The starting design is a 65-residue helical minibinder directed at a secreted protein from Actinomycetes, of which the sequence here may be a single domain.

Target sequence: MRKLRPSGRLRALSGLLAAGALIAGLTGTTAHATESTLRTAPAEIGIQFNPDGDAGQCGGTTGQQWSSNPDFTRPIRIDTDNRSGGCQLAFGIYDPDDTLAGLSLSYRFQASPGGDAGQCGNPGTYQMPIQRFRTFGPSVRIDTDNRAGWCNLAFTVSGRSDVVLDVQFYADGDGGQCVNALPAGQYQSAFAGAPVTVGIDADGRSGGCQLLLRLRRV

Starting design: VDVDDADLTPDERRVRDMLIKKGGFDGDDLTAEILAFHARFYKSDPNDAAVIRIARYFKAARDEA

Computed backbone of the complex, before any changes:
């Protein structure tokens, strides 16, 4: 919270007193070698996305991928239908310098109310691992087609107010397959108190759903 | 109650103006605390549509409370 009007008078007086101390402090730094040899690696958000049947249902960047702000992950394309099997999906956070203490970032996967639960495999609420090495949480399994309902995927941020997960989720064909989507290039932001839920209702209609993630400090 | 322009950062002024003109917000509802909060998201990625969506989410949540 920023003090607006009463601070103006105090700032003028404080400005005069602070000038001398700052110059002495700056001349004392020993950061010369540290600046040249020490680098803080940014945290990365990861997606693991693989078919467990017909590979055509699970497109875009398959396998594992990792990205750091300002870049989004490359799109995964969820295009499940009545073909064999579905898509396995998991998430993780690589934090090599331990910069995200206190963060909890979860993904929840479940059938929509009244929907066919079989199309939304390994449902539950899982924490993204936050580790000094690249790893993933439990996989959820997307196996949607013309069955009733869809699969909800919800991201929740807690423990910190300065971390945001940006979510792009868009259709590249029939928009009815991608619940709570925005146009390509636009994103919704999950942060403390404000989860993001998207719905996957992919089937034999044209196209599928594209998902991209970005982790930001704000 | 209007927030004095002299006390806002450039990012806070841009967010205020954008929320009023593009987001349809009443300037009287945009306190210094609200502007500082949304300016953090704007500074990290200056995306008007994204910040308007965040601001509308908070307004809707506040109105339902």
């Amino acid at each position: 919270m920023r003090k607006l009007r009463p601070s103006g008078r105090l700032r003028a007086l404080s400005g005069l007193l602070a000038a001398g101390a700052l110059i002495a402090g700056l001349t004392g730094t020993t950061a010369h070698a540290t600046e040249s040899t020490l680098r803080t690696a940014p945290a990365e958000i990861g997606i693991q996305f693989n078919p467990d049947g017909d590979a055509g249902q699970c497109g875009g960047t398959t396998g594992q991928q990792w990205s750091s702000n300002p870049d989004f992950t490359r799109p995964i394309r969820i295009d499940t239908d009545n073909r064999s099997g579905g898509c396995q999906l998991a998430f993780g956070i690589y934090d090599p310098d331990d910069t995200l203490a206190g963060l909890s970032l979860s993904y929840r996967f479940q059938a929509s109310p009244g929907g066919d639960a079989g199309q939304c495999g390994n449902p539950g609420t899982y924490q993204m691992p936050i580790q000094r090495f690249r790893t993933f949480g439990p996989s959820v399994r997307i196996d949607t087609d013309n069955r009733a309902g869809w699969c909800n995927l919800a991201f929740t941020v807690s423990g910190r107010s300065d971390v945001v997960l940006d979510v792009q989720f868009y259709a590249d064909g029939d928009g009815g397959q991608c619940v709570n989507a925005l146009p390509a290039g636009q994103y919704q932001s999950a942060f403390a108190g404000a989860p993001v839920t998207v719905g996957i209702d992919a089937d034999g209609r044209s196209g599928g759903c594209q998902l991209l993630l970005r982790l930001r400090r704000v | 109650v209007d927030v004095d322009d002299a006390d806002l950062t450039p990012d806070e002024r841009r967010v205020r103006d954008m929320l009023i003109k593009k987001g349809g917000f009443d300037g009287d509802d945009l306190t210094a605390e609200i502007l500082a909060f949304h300016a953090r998201f704007y500074k990290s990625d200056p995306n008007d549509a994204a910040v308007i969506r965040i601001a509308r989410y908070f307004k809707a949540a506040r109105d339902e409370a």

All structures and binding outcomes described here come from computation, not experiment. The binder sits with helices 2 and 3 against a patch of target strands and loops. Its Phe37, Phe41, Ile54 and Phe58 gather around target Phe191, with Phe41 also reaching target Val164 and Val218. Polar contacts border this cluster: binder Ser44 hydrogen-bonds to target Arg216, binder Asp45 pairs with target Arg214, and binder Arg53 hydrogen-bonds to target Gln186. Each design below is made from, and compared with, the best one so far, called the working design.

Ser44Asn/Phe58Leu scores far below the starting design. Ser44 in helix 2 supplies the hydrogen bond to target Arg216, and Phe58 in helix 3 rests against target Phe191. The variant cannot be placed reliably on the target, and the effects of the two changes cannot be separated.

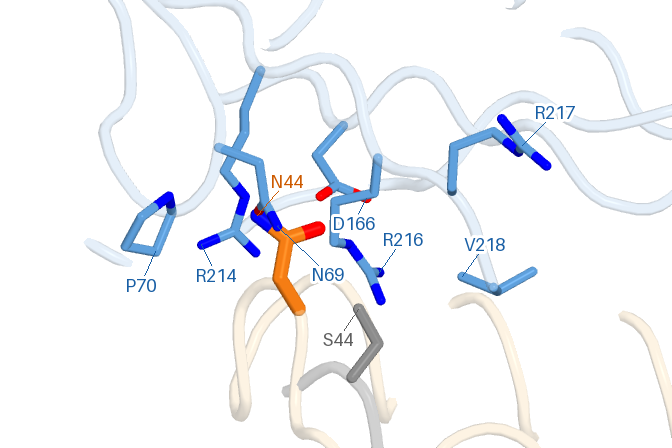
Ser44Asn overlaid on the earlier pose near target Arg214 and Arg216, with the old side chain gray, the new one orange and target residues blue. Dashes in these pictures mark polar contacts in a single prediction; the text follows the consensus of the predictions, so the two can differ.

Ala49Glu scores above the starting design and becomes the working design. Ala49, in helix 3, has no stable contact with the target, whereas the longer glutamate just reaches target Gln186. The pose also shifts, so this faint polar contact may be only part of the explanation.

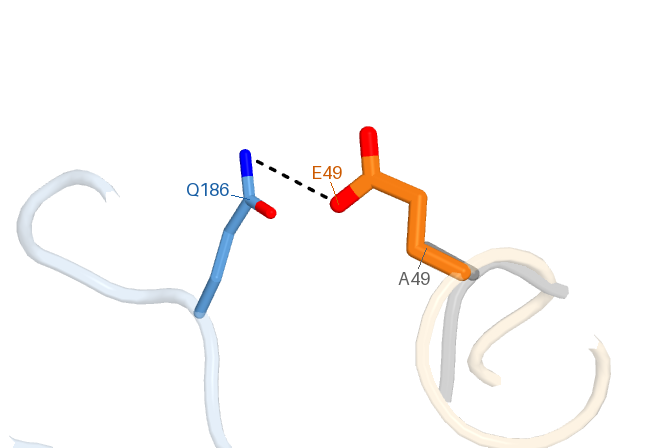
Ala49Glu beside target Gln186, with the old binder overlaid on the new pose.

Glu49Ala/Glu64Ala scores far below the working design. It removes two negative charges from helix 3, giving up the light touch on target Gln186, and leaves the binder's placement uncertain. Glu64 has no regular partner on the target, so the contacts do little to explain a drop this large.

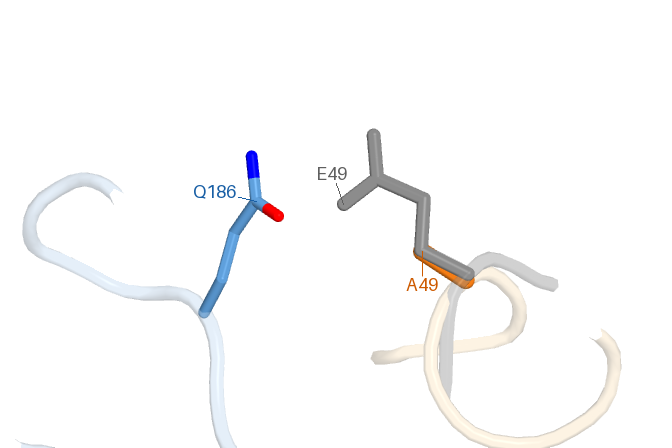
Glu49Ala overlaid on the earlier pose beside target Gln186.

With Arg40Pro/Tyr57Glu, the binder scores far below the working design. Arg40 lies against target Val218 and hydrogen-bonds to the backbone of target Ser161, while Tyr57 meets target Ala194 and the backbone of Gly193. No dependable pose emerges for the variant. Proline may distort helix 2, and glutamate cannot replace an aromatic surface on helix 3, so either change could be responsible.

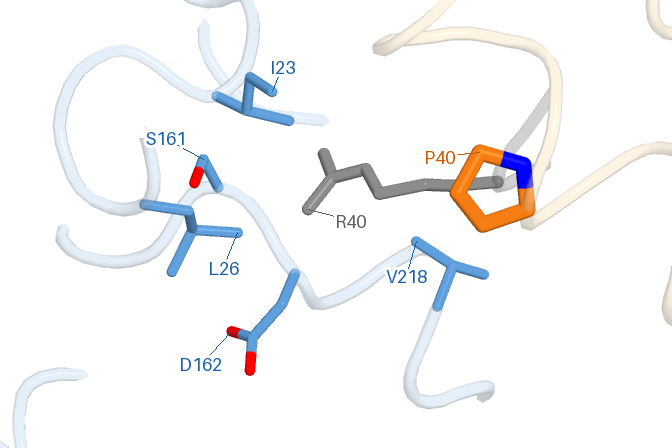
Arg40Pro overlaid on the earlier pose near target Ser161 and Val218.

Glu33Met, a single change in helix 2, scores far below the working design. Glu33 makes no lasting target contact, yet with methionine there the complex is no longer predicted with confidence. The charge may matter to the binder itself, but the contacts offer no explanation.

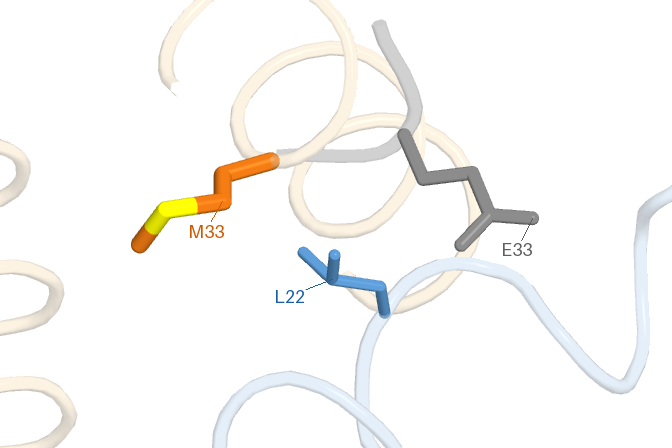
Glu33Met overlaid on the earlier pose near target Leu22.

The Phe37Val design scores far below the working design. Phe37 extends from helix 2 to target Phe191, and the valine variant finds no clear seat on the target. Valine is probably too short to fill the same space, and its branching close to the backbone suits a helix poorly.

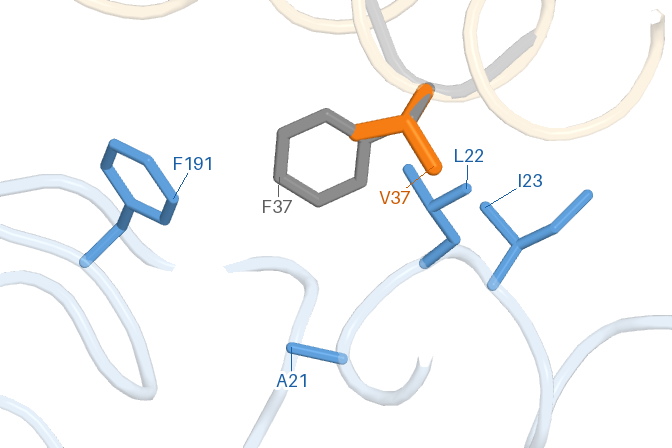
Phe37Val overlaid on the earlier pose near target Leu22, Ile23 and Phe191.

Phe58Met scores far above the working design and is carried forward. Both side chains reach from helix 3 to target Phe191, but the binder settles differently with methionine. A flexible hydrophobic chain may fit more easily than a rigid ring among the other residues crowding around that target side chain.

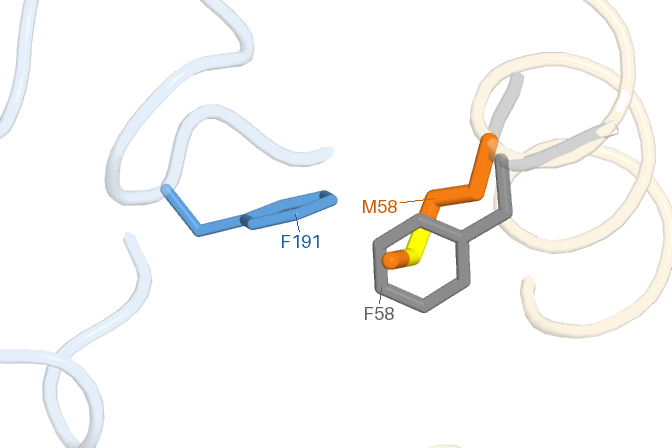
Phe58Met against target Phe191, with the old binder overlaid on the new pose.

Glu12Phe/Phe37Met scores far below the new working design. The first change removes a salt bridge from helix 1 to target Arg9, and the second takes an aromatic ring away from target Phe191. The resulting pose is too uncertain to interpret, and either loss could account for the drop.

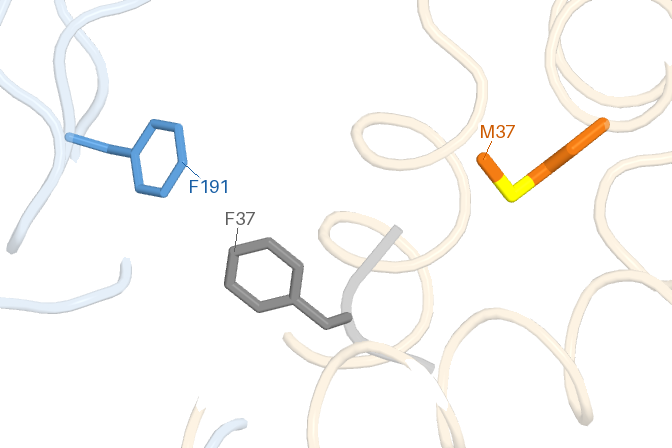
Phe37Met overlaid on the earlier pose beside target Phe191.

On its own, Glu64Ala scores below the working design. Neither residue at this site near the end of helix 3 holds a target contact, although binder Asp45 loses its packing against target Arg216. The effect is presumably indirect, perhaps through overall charge, and it may have contributed to the earlier Glu49Ala/Glu64Ala result.

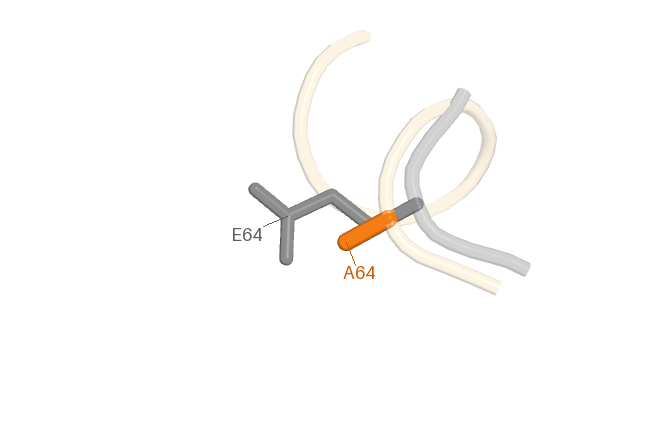
Glu64Ala, with no target residue near enough to be drawn.

Ala32Ser/Phe41Met, a pair of changes in helix 2, scores far below the working design. Ala32 only grazes target Arg2 and Lys3, whereas Phe41 lies against target Val164, Phe191 and Val218. The variant has no well-defined placement. Its more central location makes position 41 the likelier cause, but the pairing leaves this open.

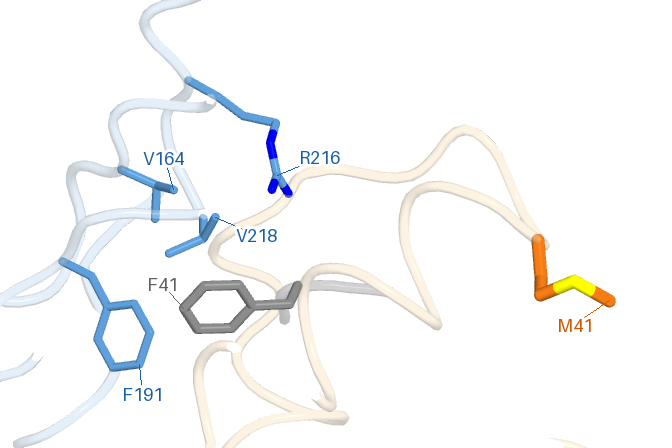
Phe41Met overlaid on the earlier pose among target Val164, Phe191, Arg216 and Val218.

Asp2Ala/Met58Leu scores about level with the working design, which stays as it is. Binder position 2, in a loop, has no consistent target contact in either form. Leu58 meets target Phe191 as methionine does, with a shift in pose. Leucine thus appears tolerable here, which casts some suspicion on Ser44Asn in the first design, although the background differs.

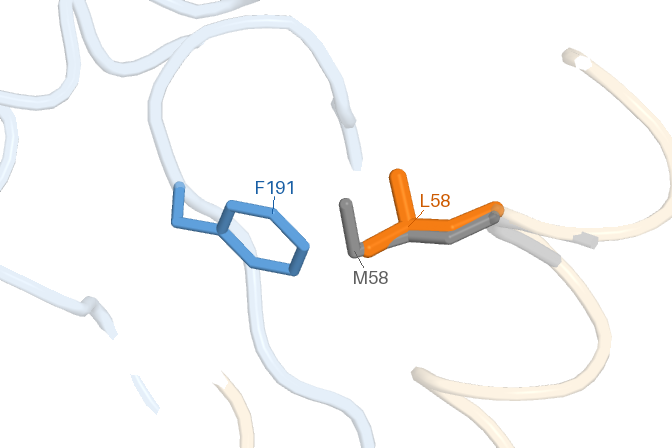
Met58Leu against target Phe191, with the old binder overlaid on the new pose.

Gly27Pro/Phe41Leu scores above the working design, and both changes are kept. Leu41 no longer reaches target Phe191 but retains target Val164 and Val218, along with its own backbone hydrogen bond to target Arg216. As the pose shifts, binder Phe37 gains target Val164, and binder Tyr57 trades its hydrogen bond to the backbone of target Gly193 for one to that of Pro195, against which it now also rests. Binder Ser44 and Asp45 lose their packing against target Arg216.

Position 27 does not engage the target before or after. Proline may stiffen that binder loop, and the smaller leucine may let the hydrophobic cluster resettle, but neither can be credited alone.

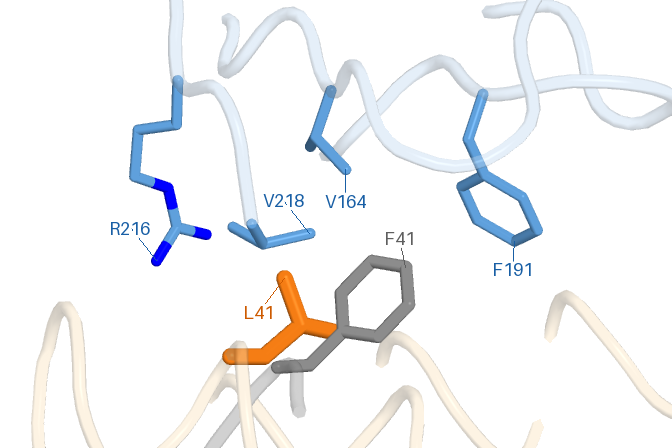
Phe41Leu among target Val164, Phe191, Arg216 and Val218.

Phe37Arg/Ile54Val scores far below this working design. Where Phe37 contacts target Val164, Phe191 and Val218, arginine keeps only Phe191. In helix 3, the shorter Val54 scarcely reaches target Ser189 and Phe191, and binder Arg40 loses a hydrogen bond to the backbone of target Val218. Both changes thin the hydrophobic cluster and one brings a charge to it, so both may contribute.

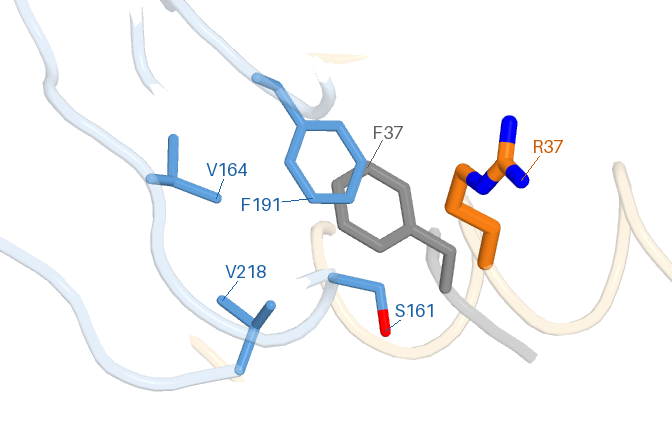
Phe37Arg near target Ser161, Val164, Phe191 and Val218.

The design carrying Asp45Phe/Met58Leu scores far below the working design. From the loop between helices 2 and 3, Asp45 forms a salt bridge with target Arg214 and a hydrogen bond with target Tyr187. Phenylalanine can make neither, and the variant's position on the target is unresolved. Since Leu58 is tolerated in an earlier design, losing the aspartate is the more probable cause.

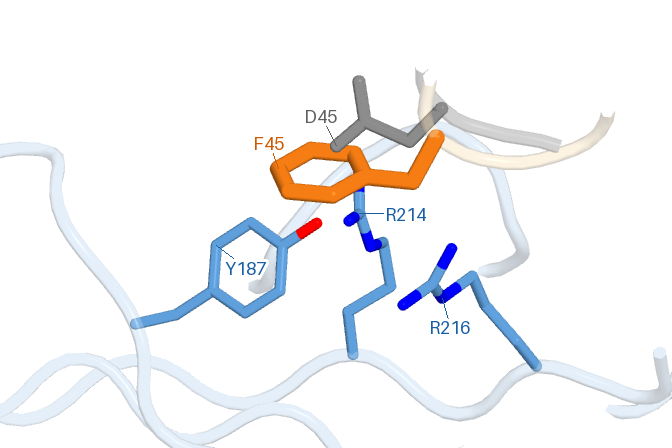
Asp45Phe overlaid on the earlier pose near target Tyr187, Arg214 and Arg216.

Tyr57Phe scores below the working design. Tyr57 rests on target Ala194 and Pro195 and hydrogen-bonds to the backbone of the latter. Phenylalanine, lacking the hydroxyl, lies against target Phe191 and Ala194 in a shifted pose. The ring still finds a surface, but the hydroxyl seems to help hold helix 3 to this target loop.

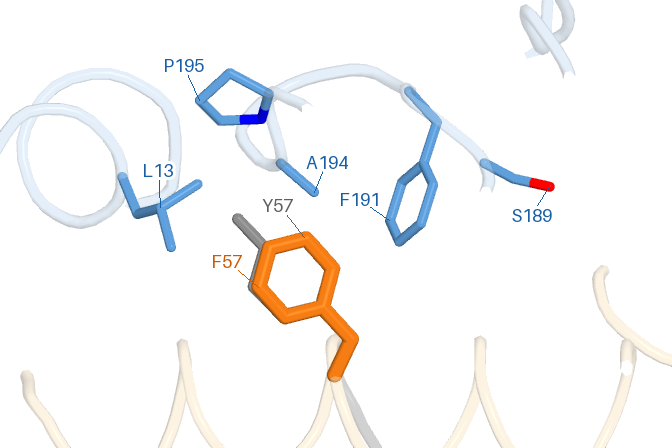
Tyr57Phe near target Phe191, Ala194 and Pro195, with the old binder overlaid on the new pose.

With Ala50Ser in helix 3, the design scores far below the working design. Both residues sit against target Tyr187, but the pose moves: binder Phe37 loses target Val164, and binder Arg40 loses its hydrogen bond to the backbone of target Val218. Binder Ser44 gains packing against target Arg216. A hydroxyl may be awkward in a close, nonpolar contact with the tyrosine ring, with effects that spread across the interface.

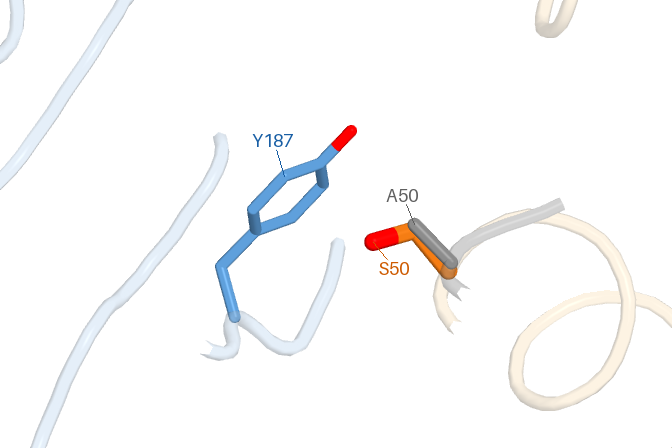
Ala50Ser against target Tyr187.

Ala61Gln scores far below the working design. Ala61, late in helix 3, brushes target Gly193 and Ala194. Glutamine makes no stable contact there, and binder Tyr57 loses its packing against target Pro195. The larger polar side chain may not fit beside this loop, though the contact differences are modest for so large a drop.

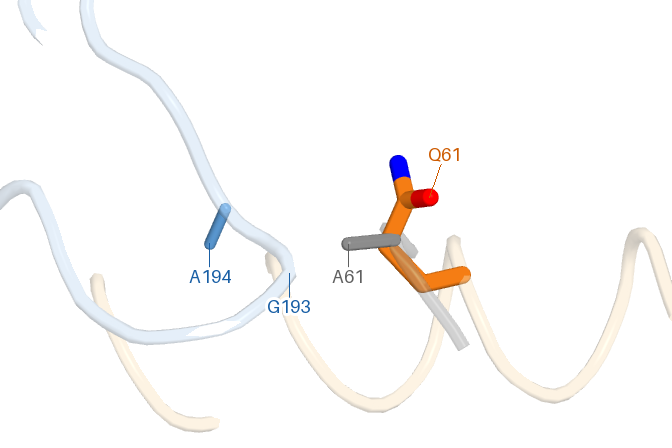
Ala61Gln near target Gly193 and Ala194.

The Arg53Met change scores far below the working design. From helix 3, Arg53 lies along target Leu182 and hydrogen-bonds to target Gln186 and the backbone of Tyr187. Methionine makes only glancing contact with Leu182 and Tyr187. Binder Phe37 also loses target Val164 and Phe191, while binder Tyr57 gains target Phe191 but gives up its hydrogen bond to Pro195. The arginine's hydrogen bonds appear to help align the whole interface.

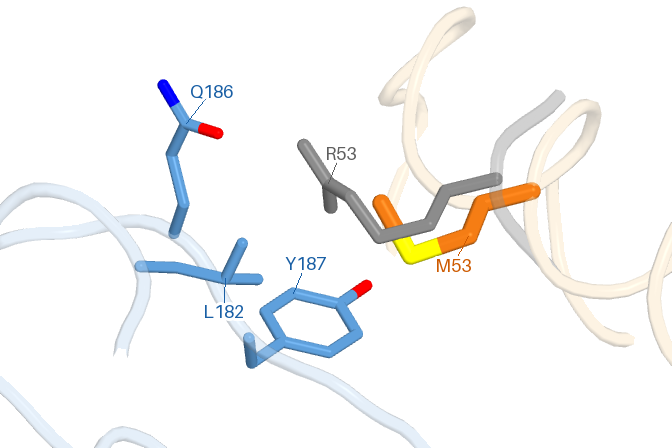
Arg53Met near target Leu182, Gln186 and Tyr187.

The best design overall carries Gly27Pro/Phe41Leu/Ala49Glu/Phe58Met. It scores far above the starting design, and its interface is predicted with confidence.

Final design: VDVDDADLTPDERRVRDMLIKKGGFDPDDLTAEILAFHARLYKSDPNDEAVIRIARYMKAARDEA

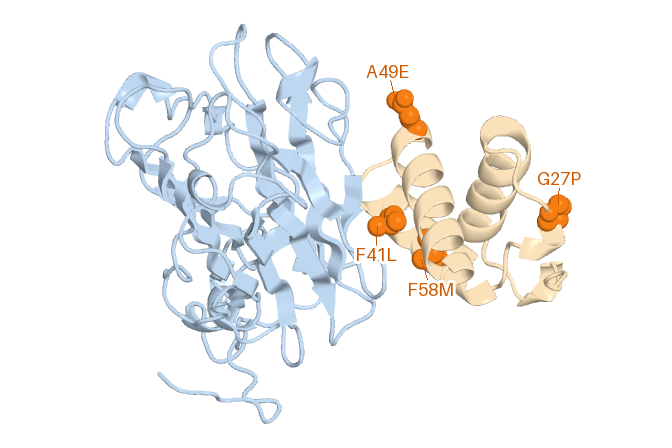
The whole final complex, with the target pale blue, the binder pale orange and the side chains that differ from the start as orange spheres.

The predictions favor a binder that covers target Val164, Phe191 and Val218 with a hydrophobic cluster at binder positions 37, 41, 54 and 58. Phenylalanine is preferred at 37, and methionine at 58 gives the largest gain from a single change, with leucine apparently an acceptable alternative. Leu41 and Ile54 complete the cluster, although both positions are varied only in pairs, and Leu41 shares its gain with Pro27.

Around this cluster, predicted binding is best with specific polar partners: binder Arg53 for target Gln186 and the Tyr187 backbone, binder Asp45 for target Arg214 and Tyr187, and binder Tyr57 for the backbone of target Pro195. Binder Arg40 and Ser44 add hydrogen bonds to the target's Val218 backbone and Arg216, though, like Asp45, they are never changed alone. Alanine is favored at binder positions 50 and 61, where helix 3 approaches target loops, and glutamate at 33, 49 and 64 despite little or no direct contact. The predictions argue against shortening the side chain at 37, introducing charge into the hydrophobic cluster, replacing those two alanines with larger polar residues, and removing the hydrogen-bonding groups at the rim.